# Fitting a minibinder to a ROK family protein

A tryptophan, with its broad aromatic ring, sits in a helix of this ROK family protein from Actinomycetes. Our binder is an 86-residue helical miniprotein. The structures and binding effects here, however plausible, are computed and not measured.

Target: MVRRRAGAGAAAIALIGSGVGACVDHGDILAEDRTSLALEWGHTTVQLRGRRCRCGSIGCLEAYAGAEALRERWREAGGPLPEDADDETALAALLAAAYPPPGGPAPDRIALSLLDETAECLGAALADLVNLFLPERILLGGWAGLLLGPHLLPEIRRYANEYALRHAAARTTIEMGRLGPDAVTVGAATLPLADFLTRGGSRPAPGPRPEGTGAPSRTATEAVRNRHRTRAS

Starting binder: SELKELLYKMLEKYLKQYKVEEGAEEVVDLLKEIFDEVFEKAEKEGRDLYEVFDEVLDEIYEMFSDEERLFLKMIGFSAIFDVAQQ

Here is the predicted structure of the unmutated complex.
Amino acid sequence: MVRRRAGAGAAAIALIGSGVGACVDHGDILAEDRTSLALEWGHTTVQLRGRRCRCGSIGCLEAYAGAEALRERWREAGGPLPEDADDETALAALLAAAYPPPGGPAPDRIALSLLDETAECLGAALADLVNLFLPERILLGGWAGLLLGPHLLPEIRRYANEYALRHAAARTTIEMGRLGPDAVTVGAATLPLADFLTRGGSRPAPGPRPEGTGAPSRTATEAVRNRHRTRAS
Amino acid sequence: SELKELLYKMLEKYLKQYKVEEGAEEVVDLLKEIFDEVFEKAEKEGRDLYEVFDEVLDEIYEMFSDEERLFLKMIGFSAIFDVAQQ
């Protein structure tokens, strides 16, 4: 009898880059039905009659928490930025203003307030993911998320707990998306991946394949074989 | 293409940002080869990059632990997302 593993691998990945998005992995509840759902989470409304989003809507999470939005909000608040600063430069400047090194200037109060508002928007929106999908884990990722998280994660967690249903929040952790303590684990996984691809999990067969019929291209299969040197013959 | 080059740049950035040193070259090269296929398939079929990448990962998912699979998804989805944002 095959038993369902409640919550094993059930996770949400919240991506903060220039914009904001999410992917929900339903886990391997059924071995045959593993899927991930890409969500337009960044375009859910966090503020009625709020900021205009570049998508054309009003009040999107992305208009508050994306790196592009943070650049615009920092500039609007009078934050010093080069005229041609890109999103990455702007985020670094905002974070440096909010969290200067020891012995440096006092933290910029406007930068801190902007980041607290951002943490609240993210927390509230993460609470929606918690309430709707009941994930066991939410991982914060994306290039901007990885820079914001070390500073904002405690407040993001606090806000998410305030906005989420209590029983759902109690079952969910919010974490930074990062490697475990041993990057060797990822490296060791390349051998199984290479072996799987060289053994033709999706080789061109006479008949069409079901889902996943996009069998690895000959190039990808060839590269794996060259790298792995398995008993491919 | 310009999108594929940007994707590879983002993959290298993420692996460096996670400070992965030993074995990282093989993981990066392998992900690049997988994404070569993902791009070709997505372009030819007009499909979403998230969907195609997830599909390819599902074909090999049993070879990885849940943590390894989440890590690969996090890196791949992060890179795809950044490319889509330009």

Each step mutates the baseline, the best binder so far. Mutations always belong to the binder, and the residues they touch belong to the target.

## Binder helices 2 and 3

The starting binder has no reliable placement, so its contacts are unknown. Does E37D+Y61W exceed, retain or fall short of its predicted binding? It falls short. With a shorter acid and a larger ring it still has no settled position, leaving the cause unclear.

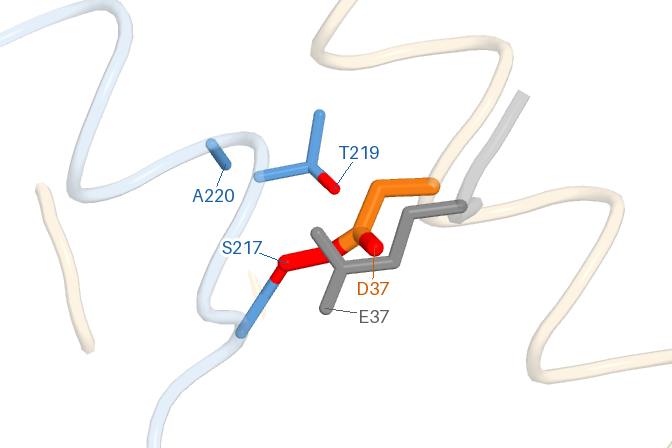
E37D near target S217, T219 and A220, with the old side chain gray, the new one orange and the target blue. Dashes in these pictures mark polar contacts in a single prediction; a bond that most other predictions lack is treated as absent in the text.

Would V27T+D58N, adding a hydroxyl and removing a charge, strengthen the modelled grip? No, it weakens it, again with no dependable contacts to explain why.

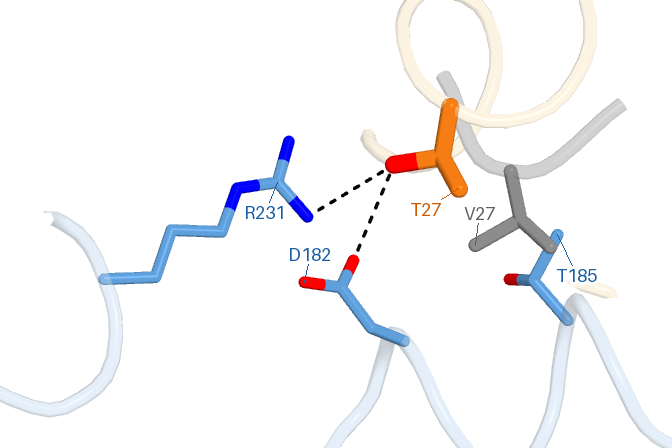
V27T near target D182, T185 and R231.

Does M63F, in helix 3, hold on more tightly in the prediction? Seemingly yes. The binder now settles, with F63 against target P192 and L193. A rigid ring probably covers this nonpolar patch better than flexible methionine. M63F enters the baseline.

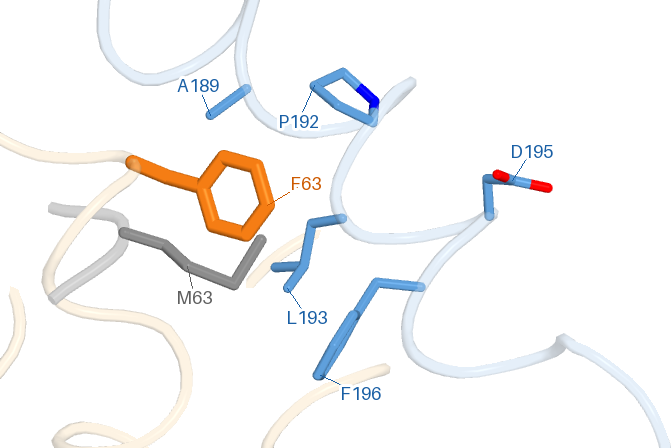
M63F beside target P192, L193 and F196.

Binder E45 has no lasting partner, and D82 grazes target W143. For predicted binding, is E45D+D82N an upgrade or a downgrade? A large downgrade. The placement becomes uncertain, which such sparse contacts do not explain.

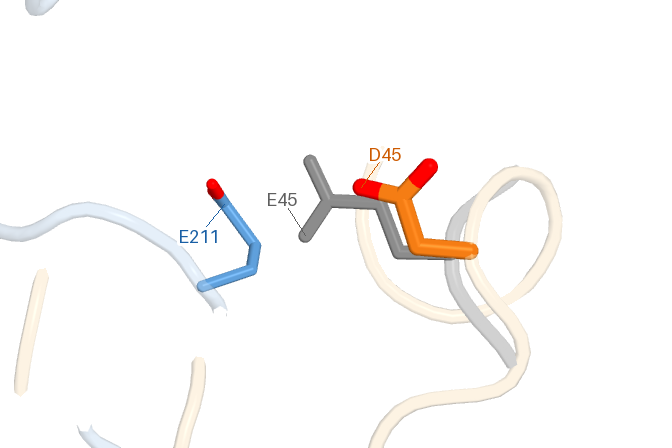
E45D near target E211.

Binder D54 hydrogen-bonds to the backbone of target S36, while I60 rests on L193 and F196. Does D54S+I60A exceed the baseline's computed binding? It falls far short, with no clear docking position. Alanine may leave a hydrophobic gap, though the two mutations are not separated here.

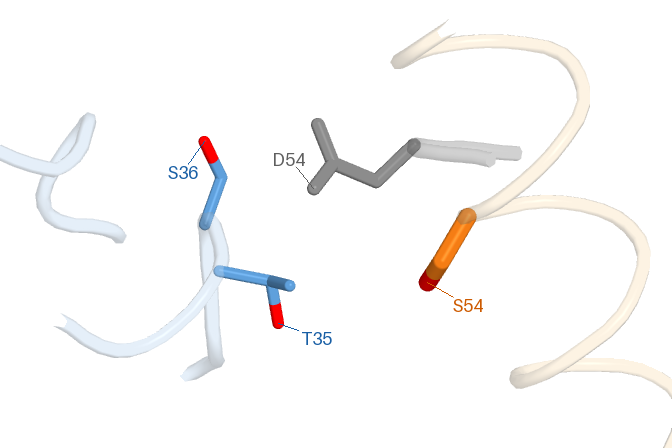
D54S beside target T35 and S36.

## Binder helices 1 and 4 and the loops

Binder Y18 lies against target L146 and G177. Would Y18K strengthen the predicted grip? No, it weakens it greatly, and the binder loses its defined position. A charged, flexible chain is probably a poor substitute for a ring on this uncharged surface.

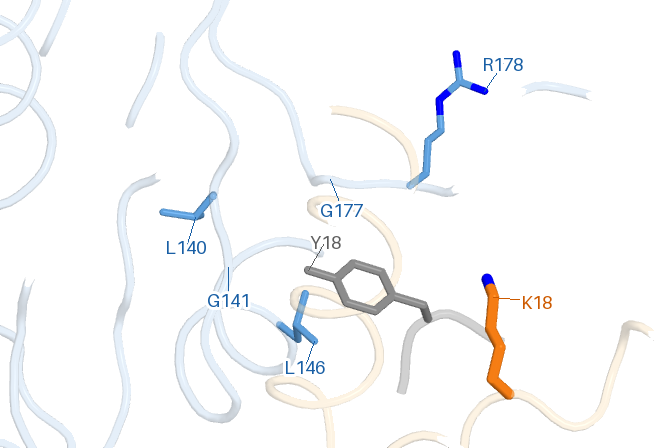
Y18K near target L146, G177 and R178.

Binder E26 meets target G187, and L72 brushes V186. Is E26V+L72D predicted to hold on more tightly? Seemingly not; its grip loosens sharply and its placement is doubtful. An acid beside nonpolar V186 could be costly, but E26V may contribute.

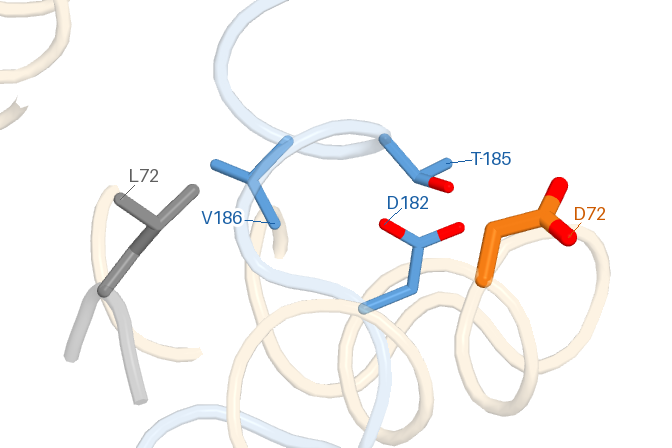
L72D near target D182, T185 and V186.

Binder F71 leans on target R178 and L179. Is F71A a modelled upgrade or downgrade? A downgrade, with no trustworthy fit. A methyl group presumably cannot cover the surface that the ring does.

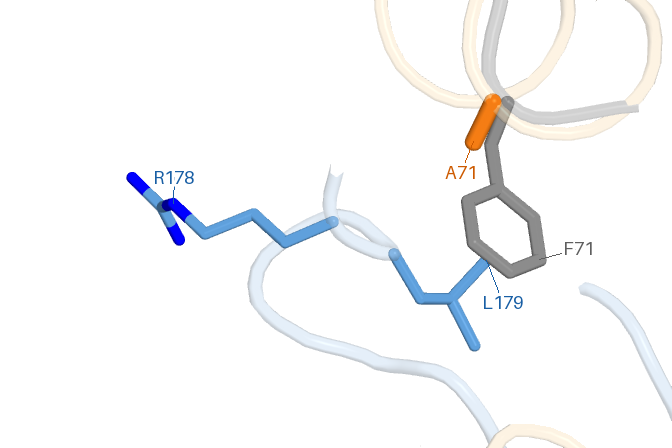
F71A beside target R178 and L179.

Binder R47 has no regular partner, while L70 sits on target strand residues A11 and L139. Does R47Y+L70M retain the baseline's predicted binding? It falls far short and no longer docks convincingly. The strands may prefer branched leucine, or the new loop tyrosine may be responsible.

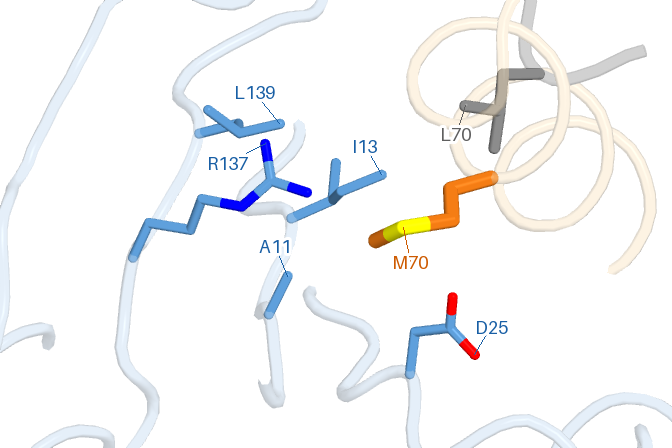
L70M near target A11, I13 and L139.

Binder V20, in a loop, touches target L179. Would V20Q strengthen the computed grip? No, it weakens it. Q20 finds no steady partner and the binder shifts: its Y18 reaches L179, but its Q17 leaves W143. This small nonpolar contact seems to help position helix 1.

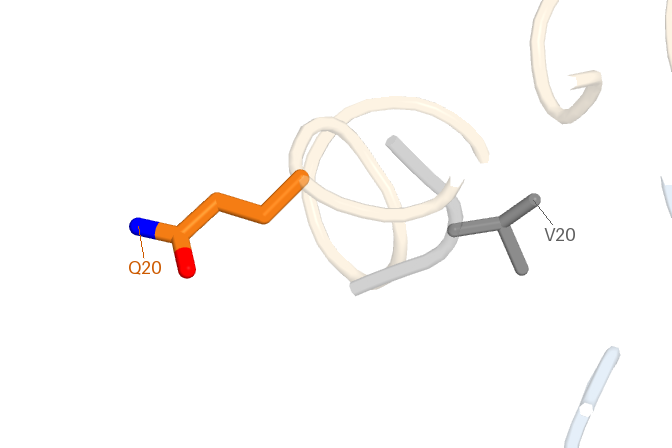
V20Q, with no target residue close enough to draw.

## The target's W143 patch and L193 helix

Binder Q17 touches target W143 and L146 and hydrogen-bonds to the W143 backbone, while Y61 has no stable contact. Does Q17L+Y61D hold on more tightly in the model? Seemingly yes, by a wide margin. L17 keeps both neighbors without the hydrogen bond, and D61 just reaches target R34. Leucine's match to this oily patch is a plausible reason, though it is not tested alone. Both mutations join the baseline.

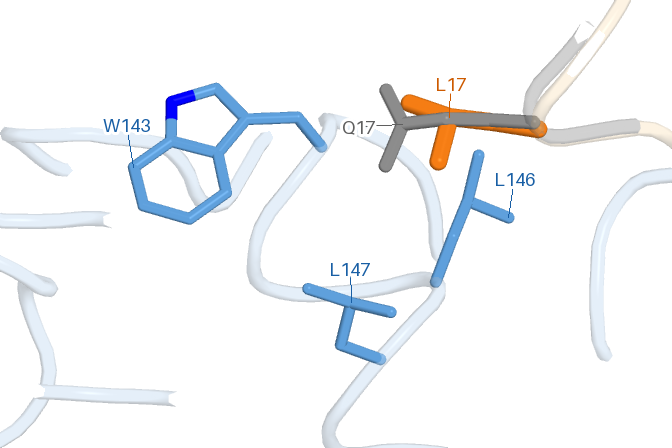
Q17L beside target W143, L146 and L147.

Binder F63 now covers target L193 and F196, and E68 touches V186. For predicted binding, is F63I+E68L an upgrade or a downgrade? A steep downgrade. I63 moves to A189 and P192, L68 adds L179, and the shifted binder loses the contact between its Y50 and target C23. Position 63 may need a ring, although E68L clouds that inference.

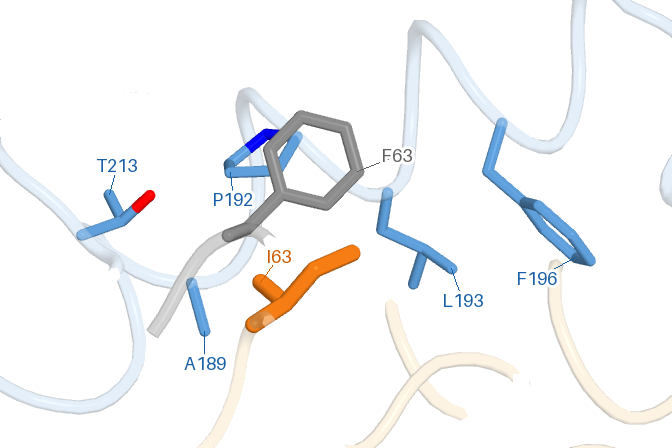
F63I among target A189, P192, L193 and F196.

Binder Y14 nestles against target G142, W143 and L146, hydrogen-bonding to the W143 backbone; D58 skims D33 and R34. Does Y14R+D58S exceed, retain or fall short of the baseline's modelled binding? It roughly retains it. S58 has no steady partner, while R14 stays on W143 and forms a salt bridge with target E88, perhaps offsetting the lost tyrosine contacts. The baseline is unchanged.

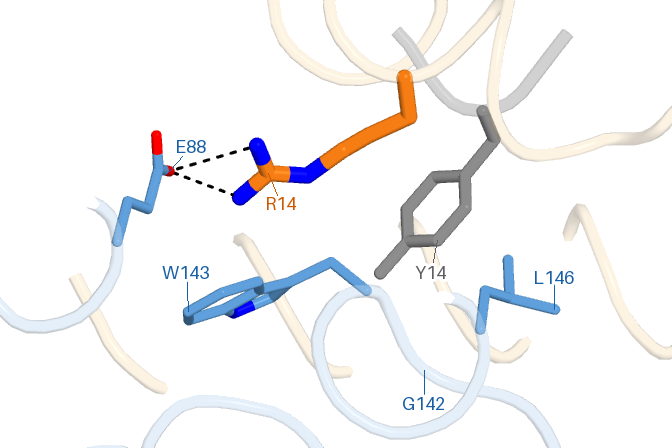
Y14R with target E88, G142, W143 and L146.

Binder L30 lies on target V186 and L193, and Y50 on C23 and A38. Would L30E+Y50K strengthen the predicted grip? No, it weakens it. E30 hydrogen-bonds to the L191 backbone and K50 pairs with target E40, but the binder shifts, taking its Y14 and L17 off L146. The new polar links apparently do not repay the lost nonpolar packing.

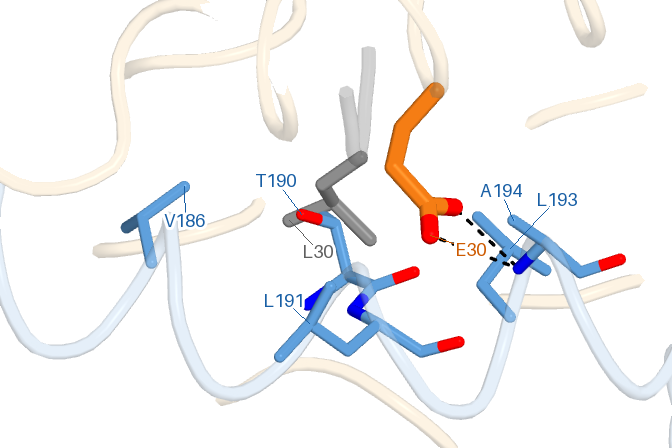
L30E among target V186, T190, L191, L193 and A194.

Binder Y14 still sits at target W143, and E59 only grazes F196. Is Y14H+E59I computed to hold on more tightly? Seemingly not; its grip loosens greatly. I59 gains packing against F196 and R203, but H14 has no lasting contact and the binder moves. Histidine may lack the reach of tyrosine and arginine, though E59I could share the blame.

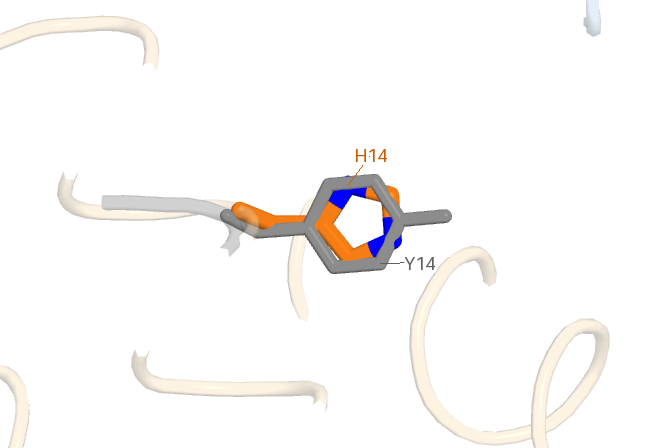
Y14H, with no target residue close enough to draw.

Binder E37 rests on target L197, while D54 touches T35 and hydrogen-bonds to S36. Is E37V+D54S a predicted upgrade or downgrade? An upgrade, and both mutations are carried forward. V37 keeps L197, S54 merely brushes target D25, and a shift brings binder V27 onto V186. Valine plausibly suits a leucine neighbor better than an acid does. The result also hints that I60A drove the earlier D54S+I60A loss, albeit on a different baseline.

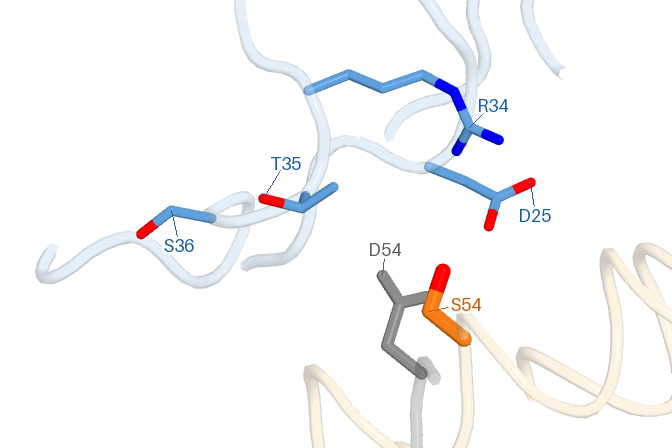
D54S near target D25, R34, T35 and S36.

Binder L17 contacts target W143 and L146, while D29 has no consistent partner. Does L17R+D29N exceed the baseline's predicted binding? It falls short. N29 remains unengaged, R17 trades W143 for L147, and binder L30 and L72 slip off V186. As with glutamine, a polar tip seems less suited here than leucine.

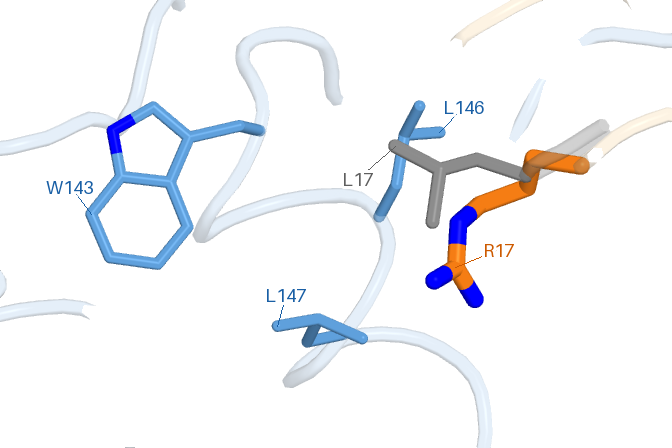
L17R beside target W143, L146 and L147.

## The whole interface

The best design carries Q17L+E37V+D54S+Y61D+M63F. It has a confidently modelled interface and is predicted to bind far better than the start.

Final binder: SELKELLYKMLEKYLKLYKVEEGAEEVVDLLKEIFDVVFEKAEKEGRDLYEVFSEVLDEIDEFFSDEERLFLKMIGFSAIFDVAQQ

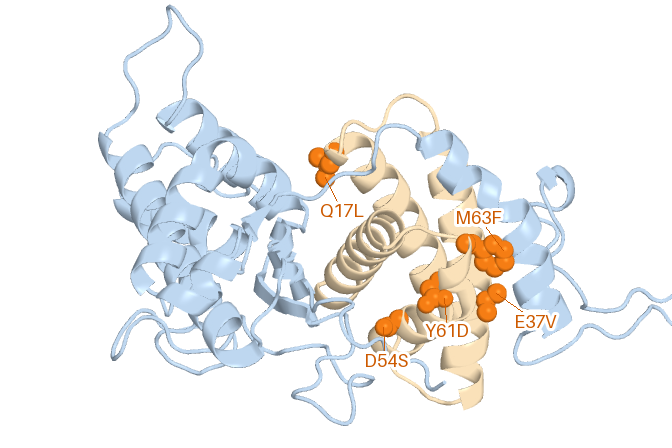
The final complex, with the target pale blue, the binder pale orange and the mutated side chains as orange spheres.

The predictions favor nonpolar coverage of several target patches. Around W143 and L146, they favor binder L17, the ring of Y18 and a long side chain at 14, either tyrosine or perhaps arginine reaching E88. Along the target helix from V186 to L197, they favor aromatic F63 with aliphatic L30, V37 and I60. Binder V20 and F71 cover target L179, while L70 and Y50 meet the strands.

Salt bridges from binder K13, E67 and K73 to target E88, R137 and D25 complete the model, though none is tested. The predictions argue against shrinking hydrophobic anchors or swapping them for charged or polar side chains, even when new polar links form. The clearest evidence comes from binder positions 18, 20, 63 and 71, each mutated alone.